Editing a minibinder against an Actinomycetes carrier domain-containing protein

The target was a carrier domain-containing protein from Actinomycetes, possibly just one domain of it: MTAQSTSTTDEVTAVVREFITRLSGRPGIEDDRPLISGGVLDSIAAVQMVDFVERTFHVEVTDEDLELVNFDSVRGLAALVARRVAAA

The starting binder had 79 residues: SEEEVEEVLEEAEEIVEALEEGESDSLYRALLRTFSFLFDYLLGGAGSASRARRRLRRRFRRFLRRARRVWRRRQAAQQ

A model of the two together, with the target as the first chain:
């Protein structure tokens, strides 16, 4: 459990970071870099993030997950993914 | 107002339906405007949401799922 959880989070973060890099066209985005609130992505990117998460990780993003903090950084989105994968 | 947000959400849903039938730059731009308004109100606000706001957030989530095909198609066309 502990090794899988830690490894899974790191793997999810790497996959999410790659997606955000492709979506934004900006290399080297720090995991805490504000994406939407910081102007890296516009708010429509949330549609693409939800689609990416559900399609890539085979999970469902819930109504309660629809908060800016979950879509405003690589770390936030990766944490959302990890929670949904563990709950699946 | 929450009535205003509900009307904008209905407009966004109609725009997505139209885009599912055919691509239009003007409809896409209208969708982006309605989405930015909805996102700011429903997801960008601080604090806990009222019952009405939670209901609208739930409808907005369903809208995002409906919009998925339109976004995937537009992204593919830009490849």
């Amino acid at each position: 459990m502990t090794a899988q959880s830690t490894s899974t989070t790191d793997e999810v973060t790497a996959v999410v970071r790659e997606f955000i890099t492709r979506l934004s066209g900006r290399p080297g985005i720090e995991d805490d870099r504000p994406l939407i609130s910081g102007g890296v992505l516009d708010s429509i990117a949330a549609v693409q993030m939800v689609d990416f998460v559900e399609r890539t990780f085979h999970v469902e993003v819930t109504d309660e997950d629809l908060e800016l903090v979950n879509f405003d950084s690589v770390r936030g989105l990766a944490a959302l993914v990890a929670r949904r994968v563990a709950a699946a | 107002s929450e009535e205003e947000v509900e009307e904008v959400l209905e407009e966004a849903e109609e725009i997505v339906e139209a885009l599912e039938e055919g691509e239009s730059d003007s409809l896409y731009r209208a969708l982006l405007r309605t989405f930015s308004f909805l996102f700011d109100y429903l997801l960008g606000g601080a604090g806990s949401a009222s019952r009405a706001r939670r209901r609208l957030r739930r409808r907005f989530r369903r809208f995002l799922r409906r919009a998925r095909r339109v976004w995937r198609r537009r992204q593919a066309a830009q490849q």

The target site combined hydrophobic side chains (Ile36, Ile44, Ala46, Val47, Val50, Val61, Leu66, Leu68, Phe71) with acidic ones (Asp51, Glu54, Glu60, Asp63, Glu67), plus Ser43, Gln48, Arg55 and Thr62. All structures and binding outcomes here were computed, not measured. Each candidate was made from the best design so far, the incumbent, and compared with it.

1. The binder was altered by Tyr41 to Val in helix 2, with Ala52 to Arg and Arg74 to Tyr in helix 3. The starting design had no reliable placement on the target, so its contacts were unknown. The predicted grip stayed about as it was, and the incumbent remained. The candidate's placement was uncertain too.

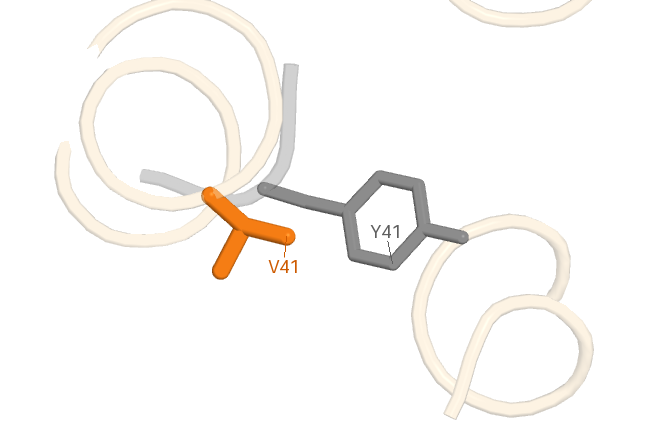
Binder Tyr41 to Val, with the old side chain gray and the new one orange; target residues, blue in close-ups, are too distant to appear here. Each close-up shows one of several predicted models, with close polar atoms joined by dashes; the text goes by what most predictions agree on, which may be fewer bonds.

2. Given Phe39 to Leu in binder helix 2, the model expected essentially unaltered binding. The smaller side chain was still hydrophobic, but there was no dependable pose to interpret, and the edit was not kept.

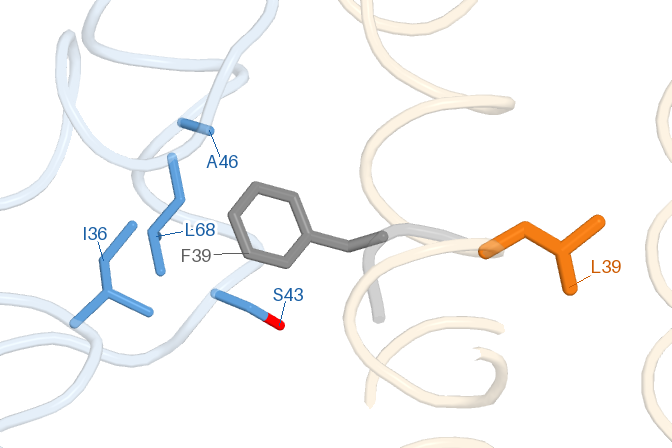
Binder Phe39 to Leu, with target Ile36, Ser43, Ala46 and Leu68.

3. The Phe39 to Gly candidate was built from the same incumbent. It was predicted to be the weaker binder. Glycine removes the hydrophobic side chain and tends to destabilize helices; either could have mattered, though no contacts could be assigned.

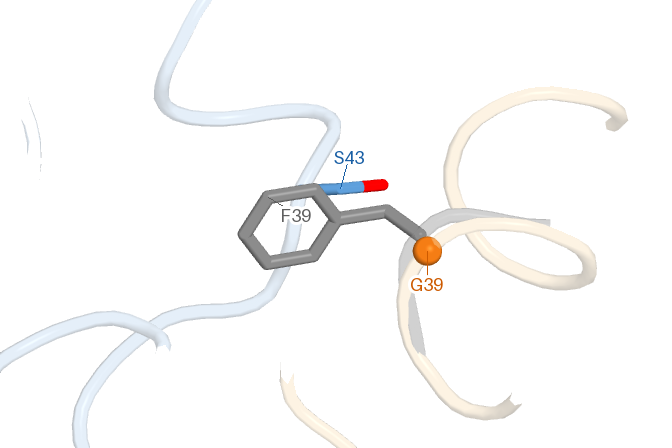
Binder Phe39 to Gly near target Ser43, with the old binder laid onto the new pose.

4. Arg61 to Pro, in helix 3, made the binder bind worse in the prediction. The pose remained unresolved, but proline lacks the backbone NH that a helix uses for hydrogen bonding, so a disturbed helix was a plausible cause.

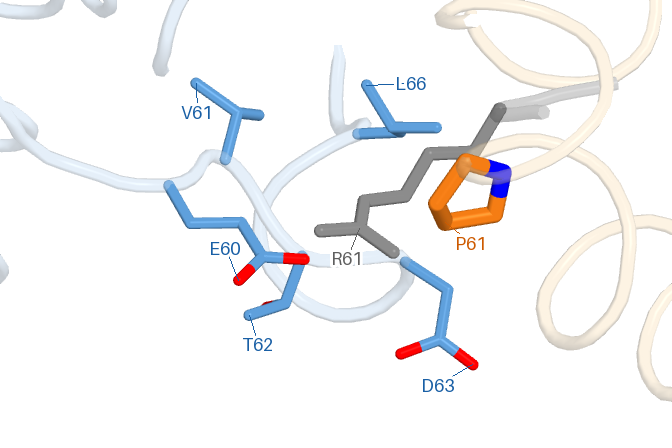
Binder Arg61 to Pro, with target Glu60, Val61, Thr62, Asp63 and Leu66.

5. Binder helix 3 was altered by Leu64 to Arg. The modelled grip on the target was thereby loosened. Putting a charge in place of a hydrophobic side chain may have spoiled a useful surface, but no trustworthy contacts were available to confirm that.

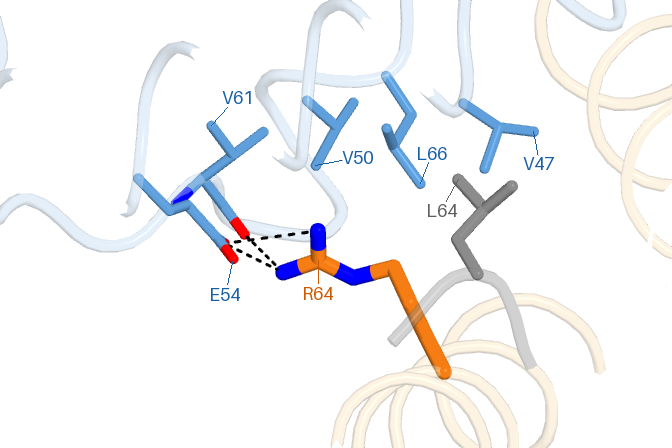
Binder Leu64 to Arg, with target Val47, Val50, Glu54, Val61 and Leu66.

6. Given Arg68 to Leu in binder helix 3, the model expected improved binding, and this became the incumbent. A credible pose emerged, with binder Leu68 resting against target Val47 and Asp51. Leucine probably suited the nonpolar surface around that valine better than arginine had.

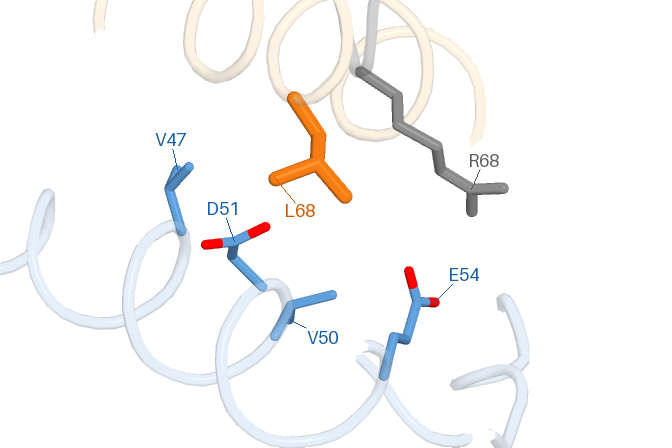
Binder Arg68 to Leu, with target Val47, Val50, Asp51 and Glu54, and the old binder laid onto the new pose.

7. The Arg61 to His candidate replaced a binder arginine that lay against target Asp63 and Leu66. It was predicted to be much the stronger binder and was carried forward. Histidine kept those contacts, added target Thr62 and hydrogen-bonded to the backbone of target Val61. In helix 2, binder Phe35 gained contact with target Ala46, binder Phe39 reached target Phe71, and binder Asp40 hydrogen-bonded to target Ser43. The compact ring apparently fitted this loop in a way that helped seat both helices.

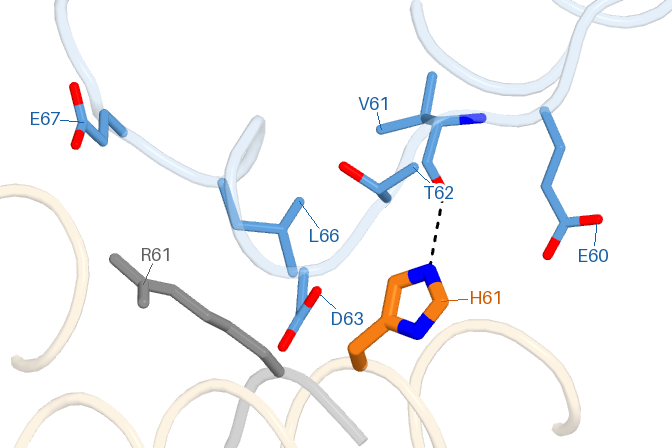
Binder Arg61 to His, with target Val61, Thr62, Asp63 and Leu66 among the residues drawn.

8. His61 to Asn exchanged that ring, bonded to the target's Val61 backbone, for an amide. The edit made the binder bind far worse in the prediction. Asparagine still touched target Asp63 and Leu66 but lost the hydrogen bond and the Thr62 contact, suggesting that polarity without histidine's reach and shape was insufficient.

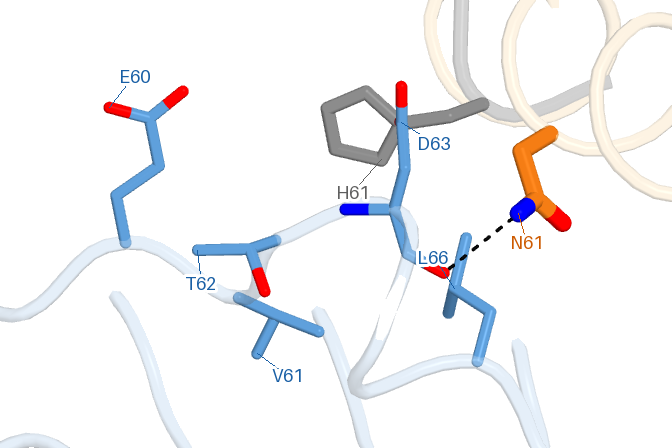
Binder His61 to Asn, with target Glu60, Val61, Thr62, Asp63 and Leu66.

9. The binder was altered by Phe39 to Asn, removing a ring nestled among target Ile36, Ser43, Ala46, Leu68 and Phe71. Its predicted grip was greatly loosened. Asparagine only hydrogen-bonded to the target's Ser43 backbone. Binder Phe35 lost target Ala46, and binder Trp71 lost target Val47, which binder Leu68 picked up. The polar bond seemed a poor substitute for filling a largely hydrophobic patch.

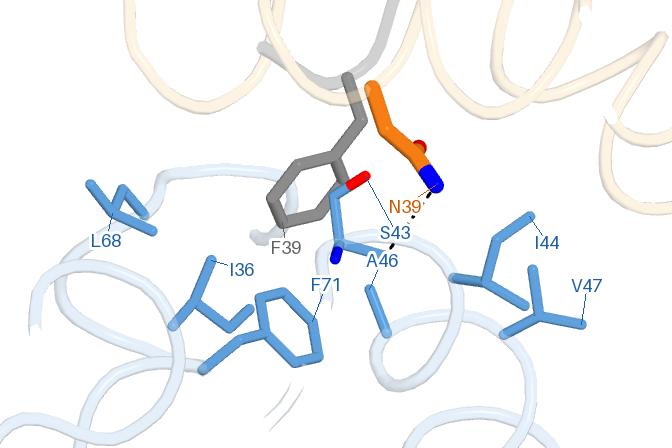
Binder Phe39 to Asn, with target residues including Ile36, Ser43, Ala46, Leu68 and Phe71.

10. Arg57 to Ala trimmed a binder helix 3 side chain that touched target Leu66 and formed a salt bridge with target Glu67. Given this edit, the model expected sharply diminished binding. Alanine merely grazed target Asp63, while binder Phe35 lost target Ile44 and Ala46, and binder Phe39 lost target Ile36. The long cationic side chain may have steadied the whole interface.

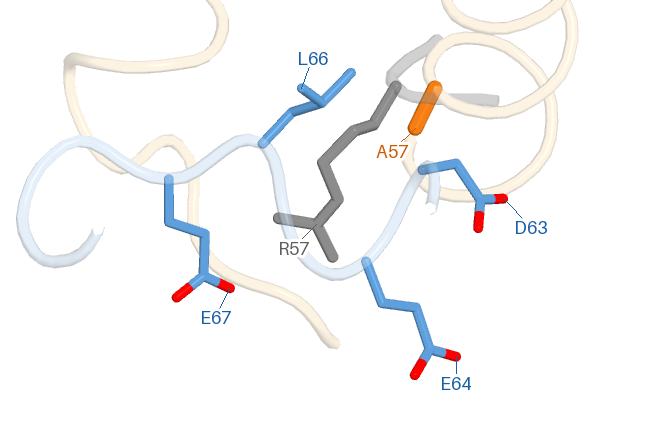
Binder Arg57 to Ala, with target Asp63, Glu64, Leu66 and Glu67.

11. This candidate was built with Phe39 to Gln, Phe60 to Ile and His61 to Asn. In the incumbent, these residues respectively filled the hydrophobic patch, touched target Leu66 and bonded to the target's Val61 backbone. It was predicted to be by far the weaker binder, with no reliable placement. Asn61 had been costly alone, but the damage here could not be apportioned.

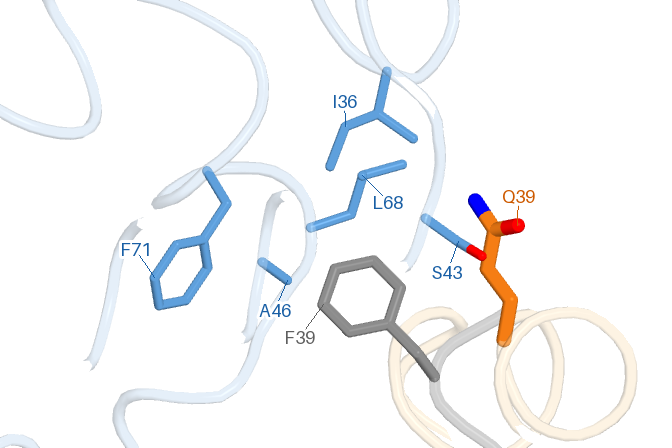
Binder Phe39 to Gln, with target Ile36, Ser43, Ala46, Leu68 and Phe71.

12. Trp71 to Phe changed a binder helix 3 residue lying across target Val47, Gln48 and Asp51. It made the binder bind better in the prediction and was kept. Phenylalanine touched the same residues, so the contacts did not explain the gain; the smaller ring may simply have fitted more comfortably.

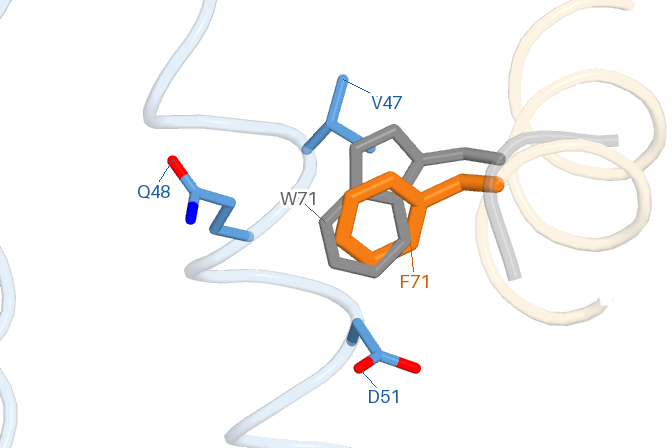
Binder Trp71 to Phe, with target Val47, Gln48 and Asp51.

13. The binder was altered by Asp40 to Gln, at the helix 2 position that hydrogen-bonded to target Ser43. Its computed grip was loosened. Glutamine found no lasting partner, which suggested that the short carboxylate was better placed to accept a bond from the serine.

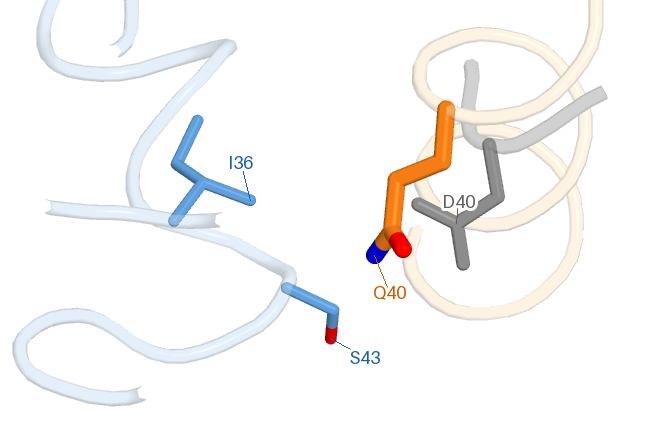
Binder Asp40 to Gln, with target Ile36 and Ser43.

14. His61 to Arg, Leu64 to Trp and Arg65 to Asn came together in binder helix 3. The histidine had bonded to target Val61, the leucine had touched target Leu66, and the arginine had paired with target Glu54 while contacting Glu60. Given these edits, the model expected greatly diminished binding. Arg61 now formed a salt bridge with target Glu67, Trp64 met target Ala46, Val50 and Leu66, and Asn65 hydrogen-bonded to target Asp63. However, the helix 2 contacts gained in candidate 7 disappeared. That was consistent with losing the histidine, although the other edits could have contributed.

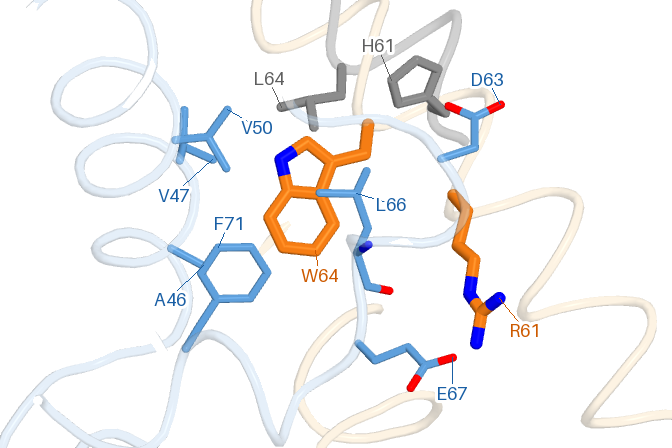
Binder His61 to Arg and Leu64 to Trp, with target residues including Ala46, Val50, Leu66 and Glu67.

15. A candidate was built with Phe35 to Gly, Phe60 to Asn and Arg65 to Ala. Binder Phe35 had covered target Ile44, Ala46 and Val47, Phe60 had touched target Leu66, and Arg65 had paired with target Glu54. It was predicted to be much the weaker binder, and its position became uncertain. Removing both hydrophobic contact and a salt bridge was the likely cause, with no edit isolated.

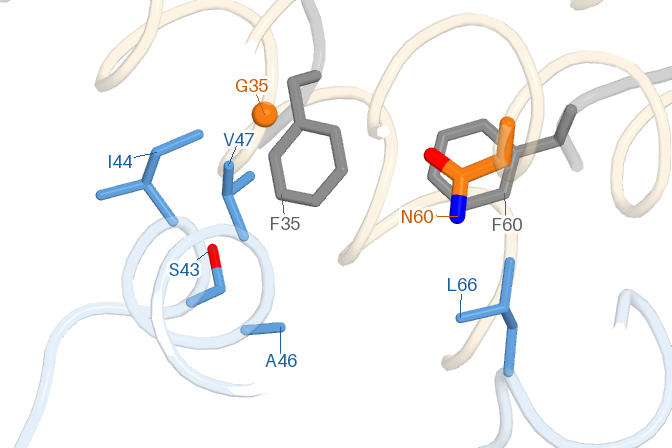
Binder Phe35 to Gly and Phe60 to Asn, with target Ser43, Ile44, Ala46, Val47 and Leu66.

16. Phe39 to Thr replaced the binder ring that sat among target Ile36, Ser43, Ala46, Leu68 and Phe71. It made predicted binding far worse. Threonine reached only Ser43. Binder Phe35, Leu43 and Arg65 lost target Ala46, Phe71 and Glu60 respectively, although binder Arg57 paired with target Glu67 and binder Leu64 gained target Val47. Like asparagine, threonine was probably too small and polar for this patch.

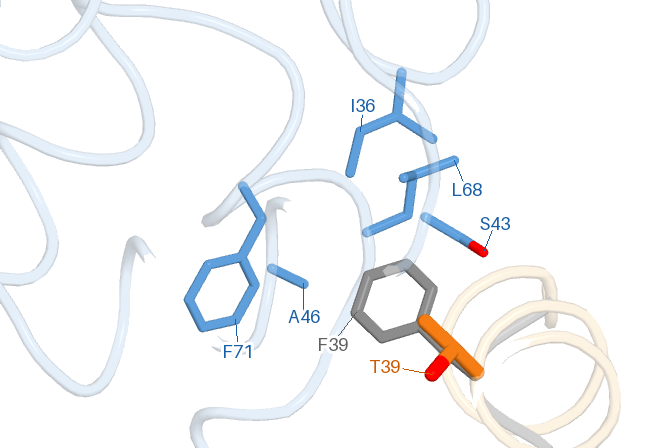
Binder Phe39 to Thr, with target Ile36, Ser43, Ala46, Leu68 and Phe71.

17. Binder helix 2 was altered by Ser36 to Ala, Tyr41 to Val and Leu43 to Ala. The serine had hydrogen-bonded to target Ser43, the tyrosine had no consistent partner, and the leucine had touched target Leu66, Glu67, Leu68 and Phe71. The predicted grip was tightened, and all three edits were kept. Ala36 rested on target Ser43, Val41 stayed unengaged, and Ala43 touched target Glu67 while forming a backbone-to-backbone hydrogen bond with target Leu68. Binder Arg57's apparently intermittent salt bridge to target Glu67 was present, while binder Phe35 lost target Ile44 and binder Phe39 lost target Ile36 and Ser43. Smaller side chains may have let the backbones approach, but no single edit could be credited.

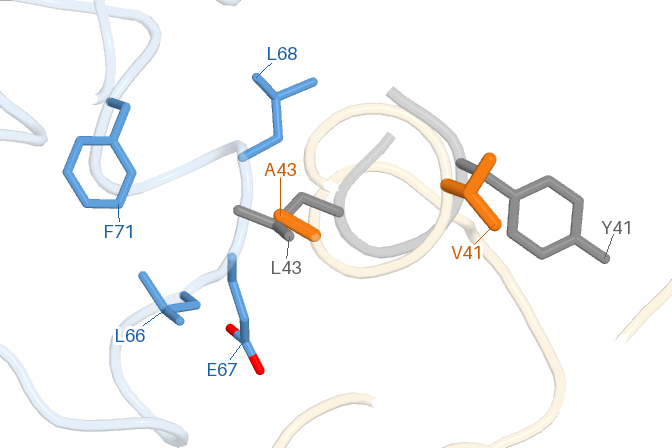
Binder Leu43 to Ala and Tyr41 to Val, with target Leu66, Glu67, Leu68 and Phe71.

18. Ala43 to Trp enlarged the binder residue that touched target Glu67 and bonded to the target's Leu68 backbone. Given this edit, the model expected severely diminished binding. Tryptophan lay against target Leu66 and Glu67 and hydrogen-bonded to the Leu66 backbone, but the Leu68 bond was gone, and binder Arg65 lost target Glu60. Its bulk probably prevented the close approach that alanine allowed.

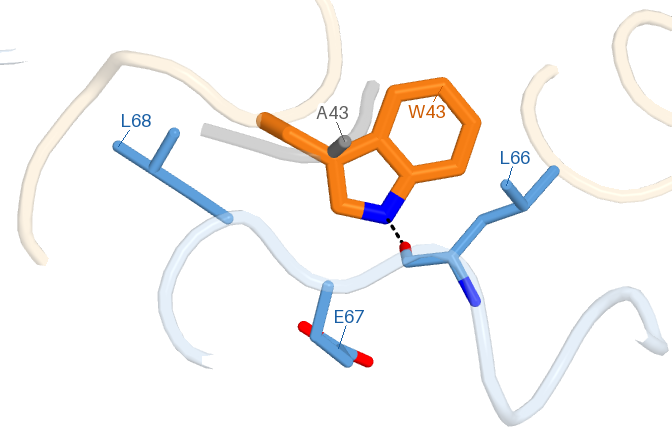
Binder Ala43 to Trp, with target Leu66, Glu67 and Leu68.

The best design overall was candidate 17: SEEEVEEVLEEAEEIVEALEEGESDSLYRALLRTFAFLFDVLAGGAGSASRARRRLRRRFHRFLRRALRVFRRRQAAQQ

It carried Ser36 to Ala, Tyr41 to Val, Leu43 to Ala, Arg61 to His, Arg68 to Leu and Trp71 to Phe. It was predicted to bind far better than the start, through a confidently modelled interface.

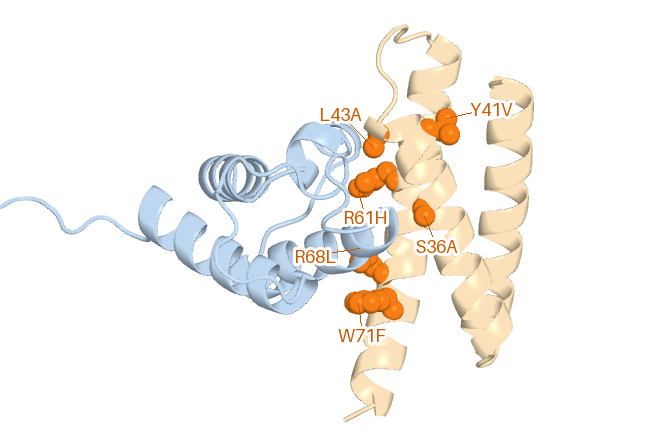
The final complex, with the target pale blue, the binder pale orange and side chains that differ from the start as orange spheres.

The predictions favored a hydrophobic face spread over two binder helices. On helix 2, Leu32 met target Ile44, Phe35 covered target Ala46 and Val47, and Phe39 sat against target Ala46, Leu68 and Phe71. On helix 3, Phe60 and Leu64 shared target Leu66, while binder Leu68 and Phe71 lay along the target helix from Val47 to Asp51. Leucine was preferred to arginine at binder position 68, and phenylalanine to tryptophan at 71.

Around that face, they favored well-placed polar groups: binder His61 for the target's Val61 backbone, Asp40 for target Ser43, and Arg57 for target Glu67. Binder Arg65 and Arg72 also paired with target Glu54, and Arg72 with target Asp51 despite the like charge of target Arg55 nearby, though neither was tested alone. Alanines at binder positions 36 and 43 were favored as part of a combined edit.

The predictions argued against small or polar residues at binder position 39, tryptophan at 43, glutamine at 40, alanine at 57, arginine at 64, and arginine, asparagine or proline at 61. A new hydrogen bond or salt bridge did not rescue candidates that gave up the Phe39 ring, the His61 bond or the close fit of Ala43.